Substitutions in a nanobody against an ANAPC4_WD40 domain-containing protein

The target is an ANAPC4_WD40 domain-containing protein from Strongyloidea.

Target sequence: MEKIFAWSPCSGWLCLASQVQAAVQINFFTHKGARLESVVVQRKGTVSTLAWHPSSVIVIVGWSEGLLTAISPEKNEEITVEEELKSNVKFLLFSDDGKCLWAVLEDGNCNLYSFTTNNSMEKIGQANVGDNPTAFCKRLNL

Starting nanobody, numbered sequentially like the target: QVQLVESGGGLVQAEGSLRLSCLVSGDISGIKWIGWYRQAPGKQREFVARISRVEIIFYADSVRGRFTISKDNSKKTLYLQMGSLQPEDTAVYYCRLEARGDYWGQGTQVTVSS

Backbone model:
Amino acid sequence: MEKIFAWSPCSGWLCLASQVQAAVQINFFTHKGARLESVVVQRKGTVSTLAWHPSSVIVIVGWSEGLLTAISPEKNEEITVEEELKSNVKFLLFSDDGKCLWAVLEDGNCNLYSFTTNNSMEKIGQANVGDNPTAFCKRLNL
Amino acid sequence: QVQLVESGGGLVQAEGSLRLSCLVSGDISGIKWIGWYRQAPGKQREFVARISRVEIIFYADSVRGRFTISKDNSKKTLYLQMGSLQPEDTAVYYCRLEARGDYWGQGTQVTVSS
């Protein structure tokens, strides 16, 4: 069983993704440790990465089938990026101010998304970084 | 066009259970979410539960822990399993689908007696 988790830097909420066979369960825990029961995620696939927005209670989930989902568990909102990425999402990196998100794919492509106050994700750029997307993301100092 | 047909409503005693069904037909391309709303007499229609295209489920606080939403894609049917029913759950329950358009079913009456 593989588990992926992350704490929100601004709220202390926890997002925990647990892989059981071919299904993923995602659970949210408040900063007081209470499991949030009003939000349930259980679907086929795998989660490759999680990234919390630096100043909002919003987590971005990178699914292995190339899907990005923004979840706002406090507001019961979600946004799925309309464009299906054709590769597994390896890394998600927010800019310090939370206005931009890099999605680094295993095929060497990187997508840049902007965020707005409406929890909107819009692709605003793309680059190809070859075989070492980790080094590319570190150079961007996002 | 999309059509939504609810069924399974009825009269039940407090603490009882019911399962509602919503049969979906038509072209559901571009579906964003499908869910349940309810409207008690003299009140505004309120959110109950919904499932997104990527199967993220949200519940209203008033029903969490008591109601379970689910779907069966092979039968094109959305379900709402309602447990621990109370008189304040009495309402017409509506199935709603959001895609490119916004679609509602005709509603099914649920009445919970004390």

All structures and binding effects described here are predicted by computation, and none has been measured.

Trial 1. Two substitutions are made in the nanobody's CDR2 region: arginine 50 to asparagine and isoleucine 57 to valine. Arg50 hydrogen-bonds to the backbone of target Asn76, while Ile57 pairs backbone to backbone with target Val40. Predicted binding is about the same, so the starting design remains the parent sequence. The shorter Asn50 only grazes Asn76, Val57 pairs with target Gln42 instead, and nanobody Phe58 gains contact with target Ile71. These changes may offset one another.

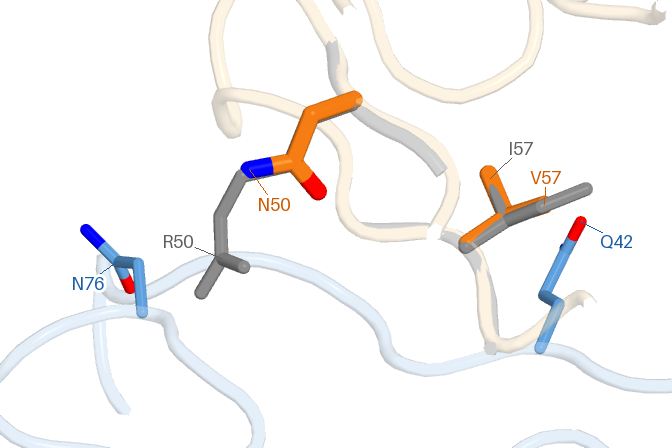
Isoleucine 57 to valine and arginine 50 to asparagine, overlaid near target Gln42 and Asn76, with old side chains gray, new ones orange and target residues blue. Each close-up shows one of several predicted models, with close polar atoms joined by dashes; the discussion ignores those that don't recur across predictions.

Trial 2. The substitutions are valine 54 to threonine and glutamate 55 to glycine, both in CDR2. Val54 rests against target Leu67 and hydrogen-bonds through its backbone to target Arg43; Glu55 brushes target Val40, Gln42 and Arg43. The variant is expected to be a weaker binder and is dropped. It has no reliably modelled position on the target. A hydroxyl beside leucine or a more flexible loop could be responsible.

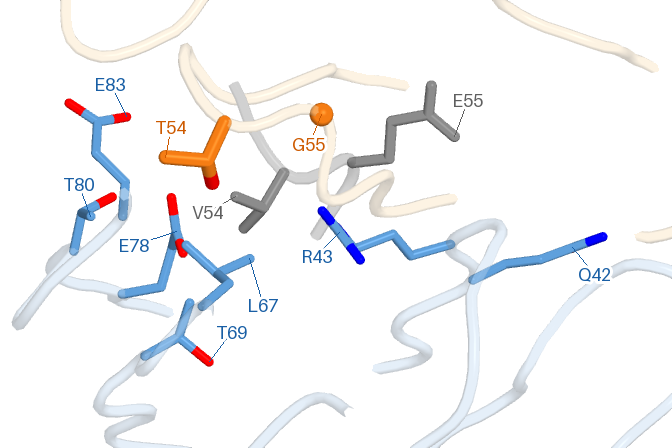
Valine 54 to threonine and glutamate 55 to glycine, with target Gln42, Arg43 and Leu67.

Trial 3. Changing serine 52 to glycine removes a CDR2 side chain that lies at the edge of contact with target Glu78. Predicted binding is reduced, and Ser52 stays. Gly52 makes the same marginal contact, so the contacts do not explain the loss, although glycine may loosen the loop.

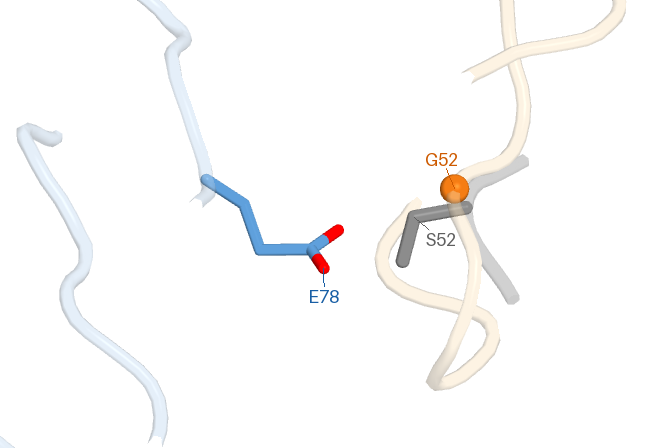
Serine 52 to glycine, beside target Glu78.

Trial 4. This trial combines valine 54 to methionine with tyrosine 59 to arginine. Val54 contacts target Leu67 and Arg43, and Tyr59 pairs with the backbone of target Ser38. With predicted binding essentially unchanged, the parent sequence is kept. Met54 still meets Leu67 but loses the hydrogen bond to Arg43, whereas Arg59 keeps the pairing and adds a bond to the backbone of target Glu37. Methionine plausibly preserves the nonpolar character of position 54.

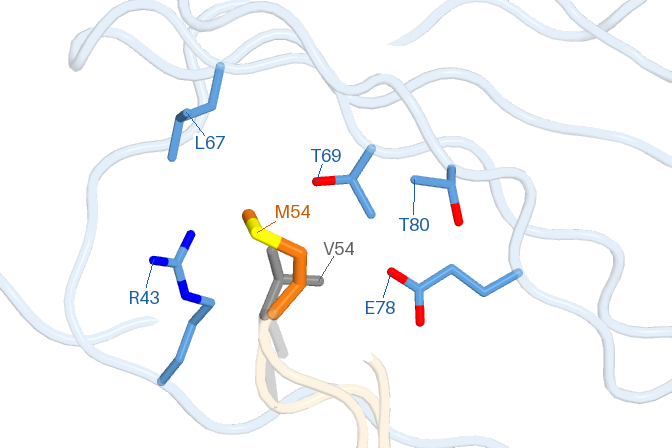
Valine 54 to methionine, with target Arg43, Leu67 and Thr69.

Trial 5. Three substitutions come together: arginine 50 to histidine, phenylalanine 58 to tyrosine and tyrosine 59 to phenylalanine. Arg50 bonds to target Asn76, Phe58 lies against target Val39, Asn76, Glu77 and Glu78, and Tyr59 pairs with target Ser38. The variant outperforms the parent sequence in silico and replaces it. His50 retains the bond to Asn76. Tyr58 contacts target Val41, Asn76 and Glu77, and hydrogen-bonds to the backbones of Glu77 and Glu78 and to the Glu78 side chain. The strand pairing shifts, placing Phe59 opposite target Val40 and Ile57 opposite target Gln42. Nanobody Arg53 and Ile56 also reach target Thr80 and Trp63, respectively. A ring with a hydroxyl seems well suited to this partly polar site, but no single substitution can be credited.

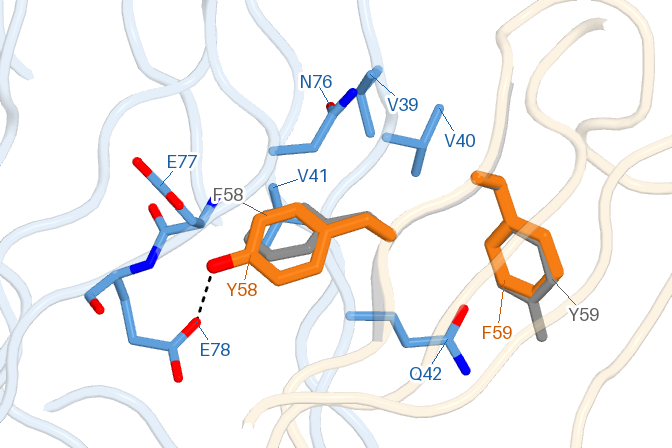
Phenylalanine 58 to tyrosine and tyrosine 59 to phenylalanine, overlaid near target Val40, Val41, Glu77 and Glu78.

Trial 6. The substitutions are serine 52 to tyrosine, isoleucine 56 to serine and phenylalanine 59 to tryptophan. Ser52 now hydrogen-bonds to target Glu78, Ile56 nestles among target Arg43, Trp63, Thr69 and Glu78, and Phe59 pairs with target Val40. Predicted binding is weaker, so none is retained. Tyr52 and Ser56 both bond to Glu78, Trp59 keeps the pairing, and nanobody Arg53 trades target Thr80 for a salt bridge with target Glu83. However, the packing of Ile56 and the bond from His50 to target Asn76 disappear, probably outweighing the new contacts.

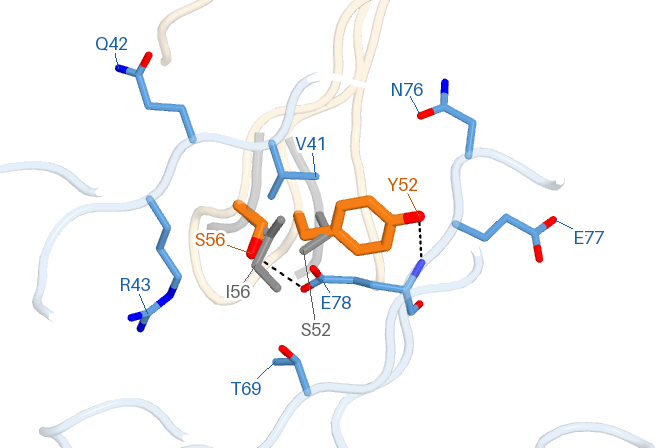
Isoleucine 56 to serine and serine 52 to tyrosine, with target Arg43, Thr69 and Glu78.

Trial 7. Here histidine 50 to leucine joins isoleucine 56 to glutamine and phenylalanine 59 to tryptophan. The old residues contact target Asn76, the patch around target Trp63, and target Val40, respectively. Predicted binding is greatly reduced, and the variant, which cannot be placed with confidence, is discarded. Leucine's side chain cannot hydrogen-bond, and glutamine brings a polar amide where isoleucine packed; either may contribute.

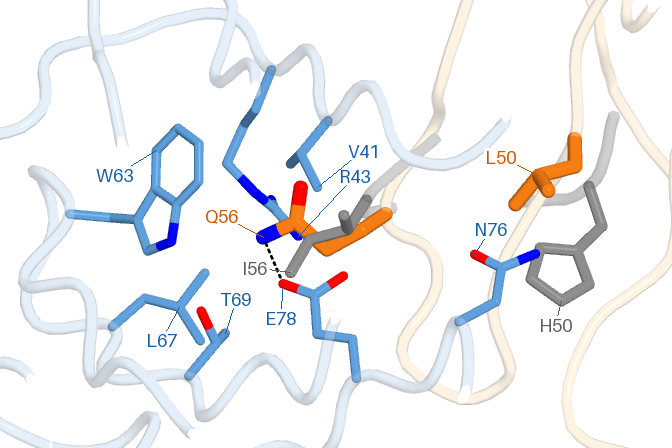
Isoleucine 56 to glutamine and histidine 50 to leucine, with target Arg43, Trp63 and Asn76.

Trial 8. The CDR2 substitutions are arginine 53 to serine, isoleucine 56 to threonine and isoleucine 57 to histidine. Arg53 bonds to target Thr80, Ile56 sits against target Trp63 and its neighbors, and Ile57 lies along target Gln42. The variant underperforms badly in silico and is set aside. No dependable complex emerges. Every polar replacement of Ile56 so far accompanies a loss, suggesting a need for nonpolar bulk, though none is tested alone.

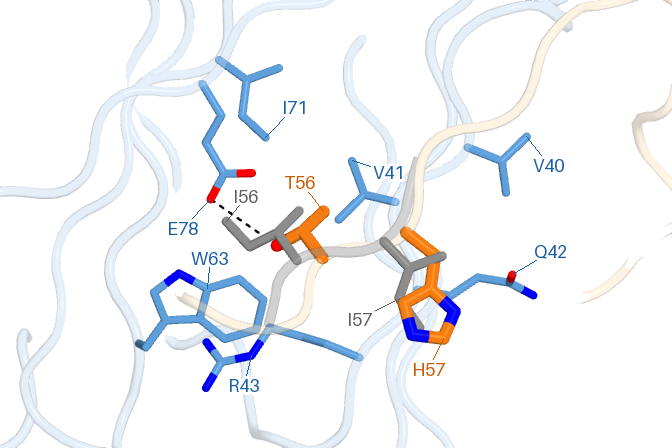
Isoleucine 56 to threonine and isoleucine 57 to histidine, with target Gln42, Arg43 and Trp63.

Trial 9. A single substitution, tyrosine 58 to lysine, replaces the ring that touches target Val41 and Asn76 and hydrogen-bonds to target Glu77 and Glu78. The result is expected to be a much weaker binder, so Tyr58 stays. The binding arrangement becomes uncertain. Although lysine complements the glutamates in charge, its flexible chain probably cannot reproduce the ring's packing and the placement of its hydroxyl.

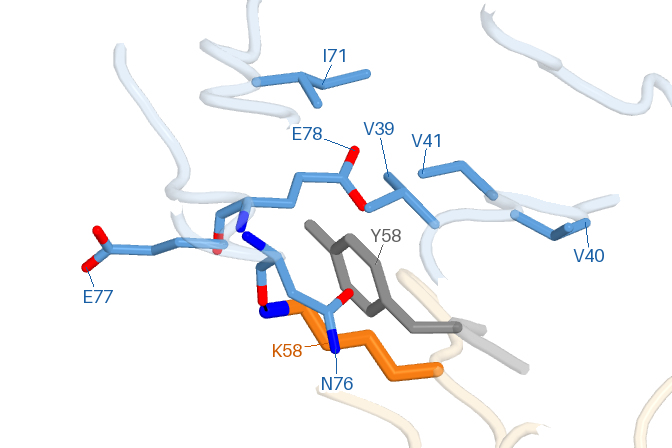
Tyrosine 58 to lysine, with target Val41, Asn76, Glu77 and Glu78.

Trial 10. This trial pairs valine 54 to threonine with phenylalanine 59 to tyrosine. Val54 contacts target Arg43, Leu67 and Thr80, and Phe59 pairs with target Val40. Predicted binding is far weaker, and the parent sequence stands. Each substitution adds a hydroxyl, and together they leave no trustworthy model of the complex. The echo of trial 2 casts suspicion on Thr54, but Tyr59 may also disfavor the shifted pairing.

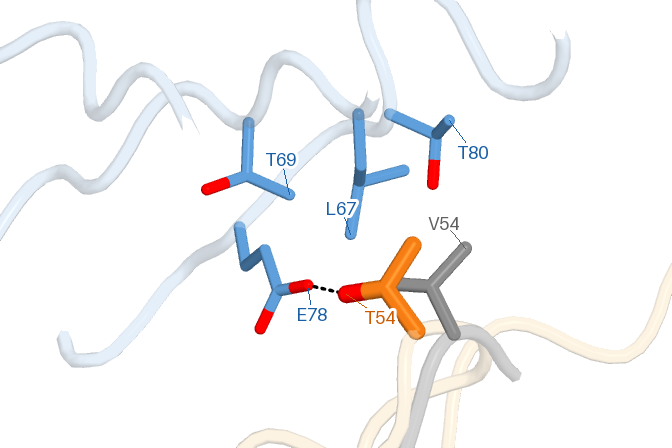
Valine 54 to threonine, with target Leu67, Thr69 and Thr80.

Trial 11. The substitutions valine 54 to glutamine and tyrosine 58 to asparagine put amides in place of the side chains facing target Leu67 and target Val41, Glu77 and Glu78. In silico, the variant underperforms by a wide margin and is dropped. Its placement is unresolved. Both amides can hydrogen-bond, but they presumably supply too little nonpolar surface.

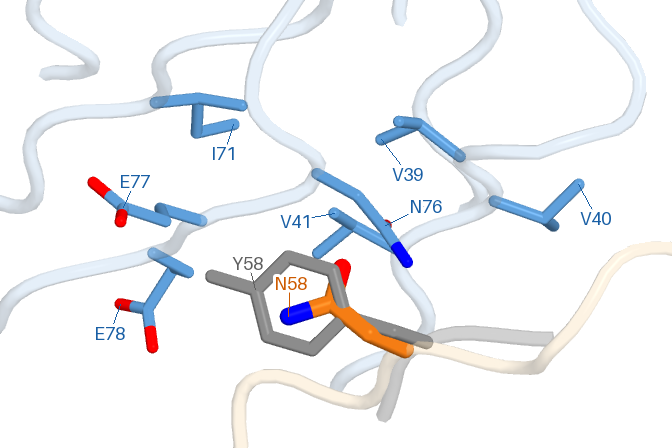
Tyrosine 58 to asparagine, with target Val41, Asn76, Glu77 and Glu78.

Trial 12. Three consecutive residues change: isoleucine 57 to proline, tyrosine 58 to phenylalanine and phenylalanine 59 to leucine. Ile57 and Phe59 pair with target Gln42 and Val40, while Tyr58 bonds to target Glu77 and Glu78. Predicted binding is sharply reduced, and the variant is not kept. No convincing interface is modelled. Proline lacks the backbone NH used in strand pairing and phenylalanine lacks the hydroxyl, so either could account for the loss.

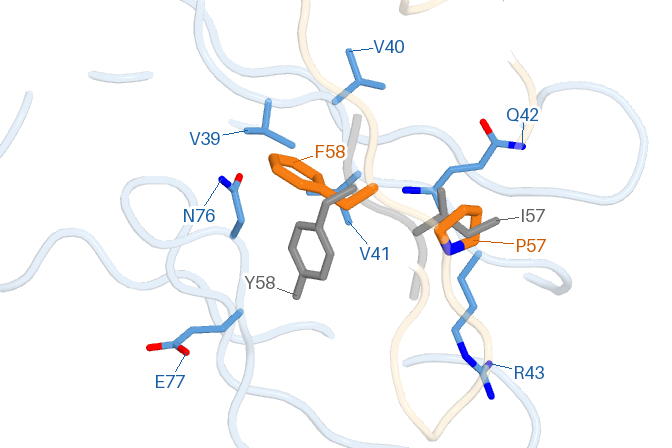
Tyrosine 58 to phenylalanine and isoleucine 57 to proline, overlaid near target Val40, Gln42 and Glu77.

Trial 13. The substitutions are arginine 53 to serine and glutamate 55 to serine. Arg53 bonds to target Thr80, whereas Glu55 only skims target Gln42 and Arg43. This variant is expected to be a far weaker binder and is discarded. Its position on the target is uncertain, and the sparse original contacts do not explain so large an effect. Long-range attraction, such as that between Glu55 and Arg43, may matter.

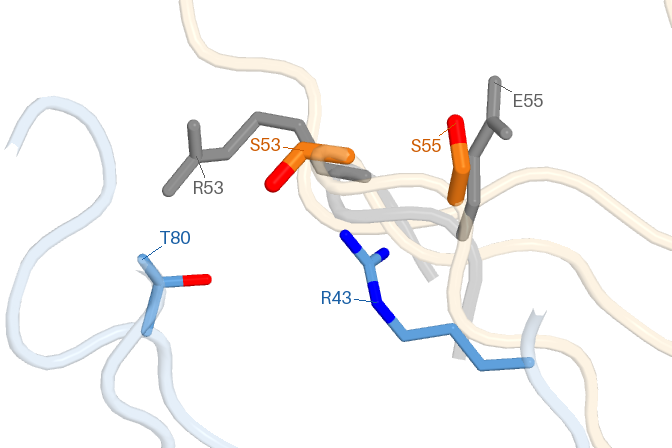
Glutamate 55 to serine and arginine 53 to serine, with target Arg43 and Thr80.

Trial 14. Changing tyrosine 58 to glutamate puts an acid in place of the ring between target Val41, Glu77 and Glu78. Predicted binding is much weaker, and tyrosine is again retained. The complex cannot be modelled reliably. Charge repulsion may contribute, but because lysine also fares poorly, loss of the ring and its hydroxyl is the likelier common cause.

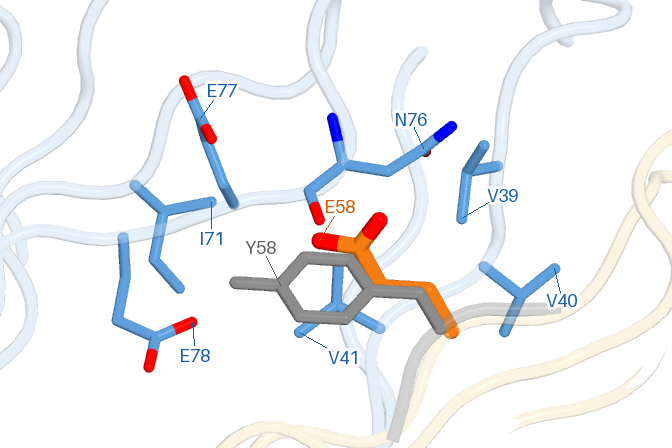
Tyrosine 58 to glutamate, with target Val41, Glu77 and Glu78.

Trial 15. The substitution tryptophan 33 to histidine alters a CDR1 residue that has no consistent contact with the target. Predicted binding is improved, and this variant becomes the parent sequence. His33 settles against target Glu77. The smaller, more polar ring probably fits better beside this acidic residue.

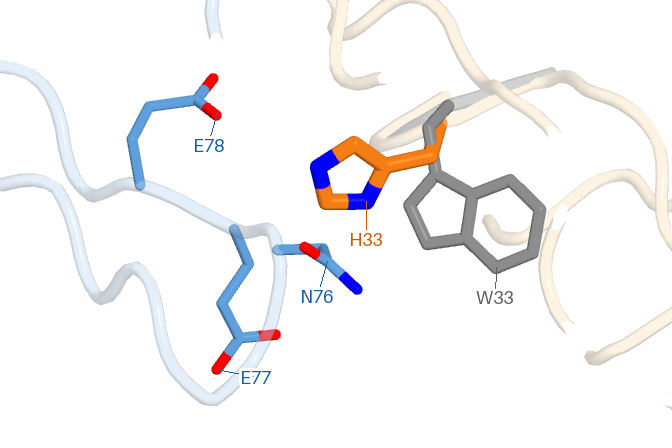
Tryptophan 33 to histidine, with target Asn76, Glu77 and Glu78.

Trial 16. This trial combines isoleucine 57 to glutamine with glutamate 98 to lysine. Ile57 pairs with and rests against target Gln42; Glu98, in CDR3, makes no lasting target contact. Predicted binding is stronger, so both are carried forward. Gln57 keeps the earlier contacts and adds a hydrogen bond to Gln42. Nanobody Arg53 gains a salt bridge with target Glu83 and Phe59 reaches Gln42, while Val54 loses target Thr80 and Asp61 loses its backbone bond to target Glu37. The added hydrogen bond is a plausible cause, but Lys98, though still out of contact, could help by attracting the target's acidic residues.

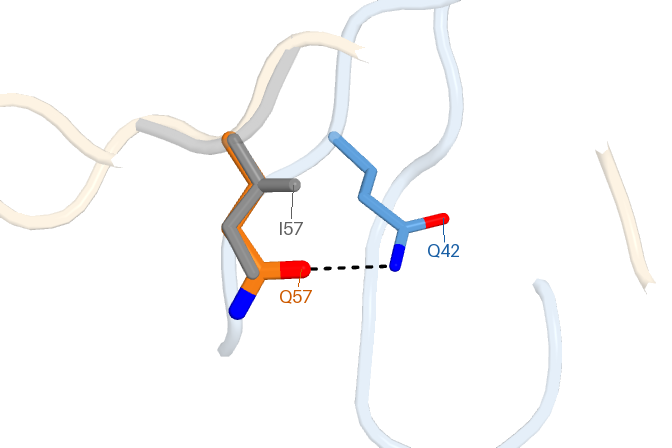
Isoleucine 57 to glutamine, beside target Gln42.

Trial 17. The substitutions are histidine 33 to leucine, histidine 50 to leucine and tyrosine 58 to phenylalanine. His33 now only brushes target Glu77, His50 bonds to target Asn76, and Tyr58 bonds to target Glu77 and Glu78. The variant underperforms severely in silico, leaving the parent sequence in place. Leu33 and Phe58 still pack against the target, and nanobody Asp61 gains a salt bridge with target Arg35, but the hydrogen bonds from positions 50 and 58 vanish. Nonpolar contact apparently cannot replace them.

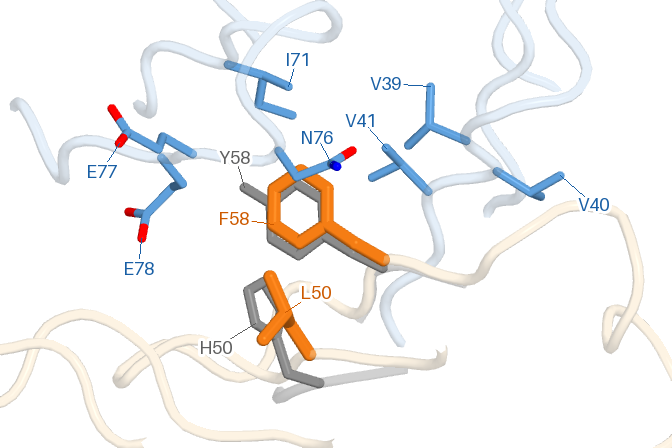
Tyrosine 58 to phenylalanine and histidine 50 to leucine, with target Asn76, Glu77 and Glu78.

The best design is that of trial 16, carrying His33, His50, Gln57, Tyr58, Phe59 and Lys98. Its interface is confidently modelled, and it is expected to be a much stronger binder than the starting nanobody.

Final sequence: QVQLVESGGGLVQAEGSLRLSCLVSGDISGIKHIGWYRQAPGKQREFVAHISRVEIQYFADSVRGRFTISKDNSKKTLYLQMGSLQPEDTAVYYCRLKARGDYWGQGTQVTVSS

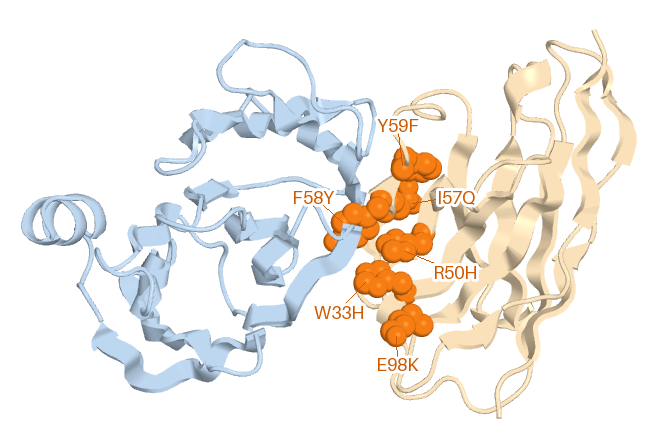
The final complex, with the target pale blue, the nanobody pale orange and side chains that differ from the start as orange spheres.

Against this target, the predictions favor an interface carried by CDR2, with the backbones of nanobody residues 57 and 59 paired to target Gln42 and Val40. Glutamine at 57 adds a hydrogen bond, and phenylalanine at 59 adds packing. The clearest preference is for tyrosine at 58, whose ring meets target Val39 and Val41 and whose hydroxyl can bond around target Glu77 and Glu78. Histidine at 33 and serine at 52 suit the same acidic stretch.

Evidence from combined substitutions also favors a hydrogen-bond donor at 50 for target Asn76, a nonpolar residue at 54 for target Leu67, isoleucine at 56 for target Trp63, and retention of Arg53 and Glu55. The predictions argue against charged residues at 58 and glycine at 52 and, less directly, against proline in the paired strand, polar residues at 54 or 56, and purely nonpolar side chains at 50 and 58.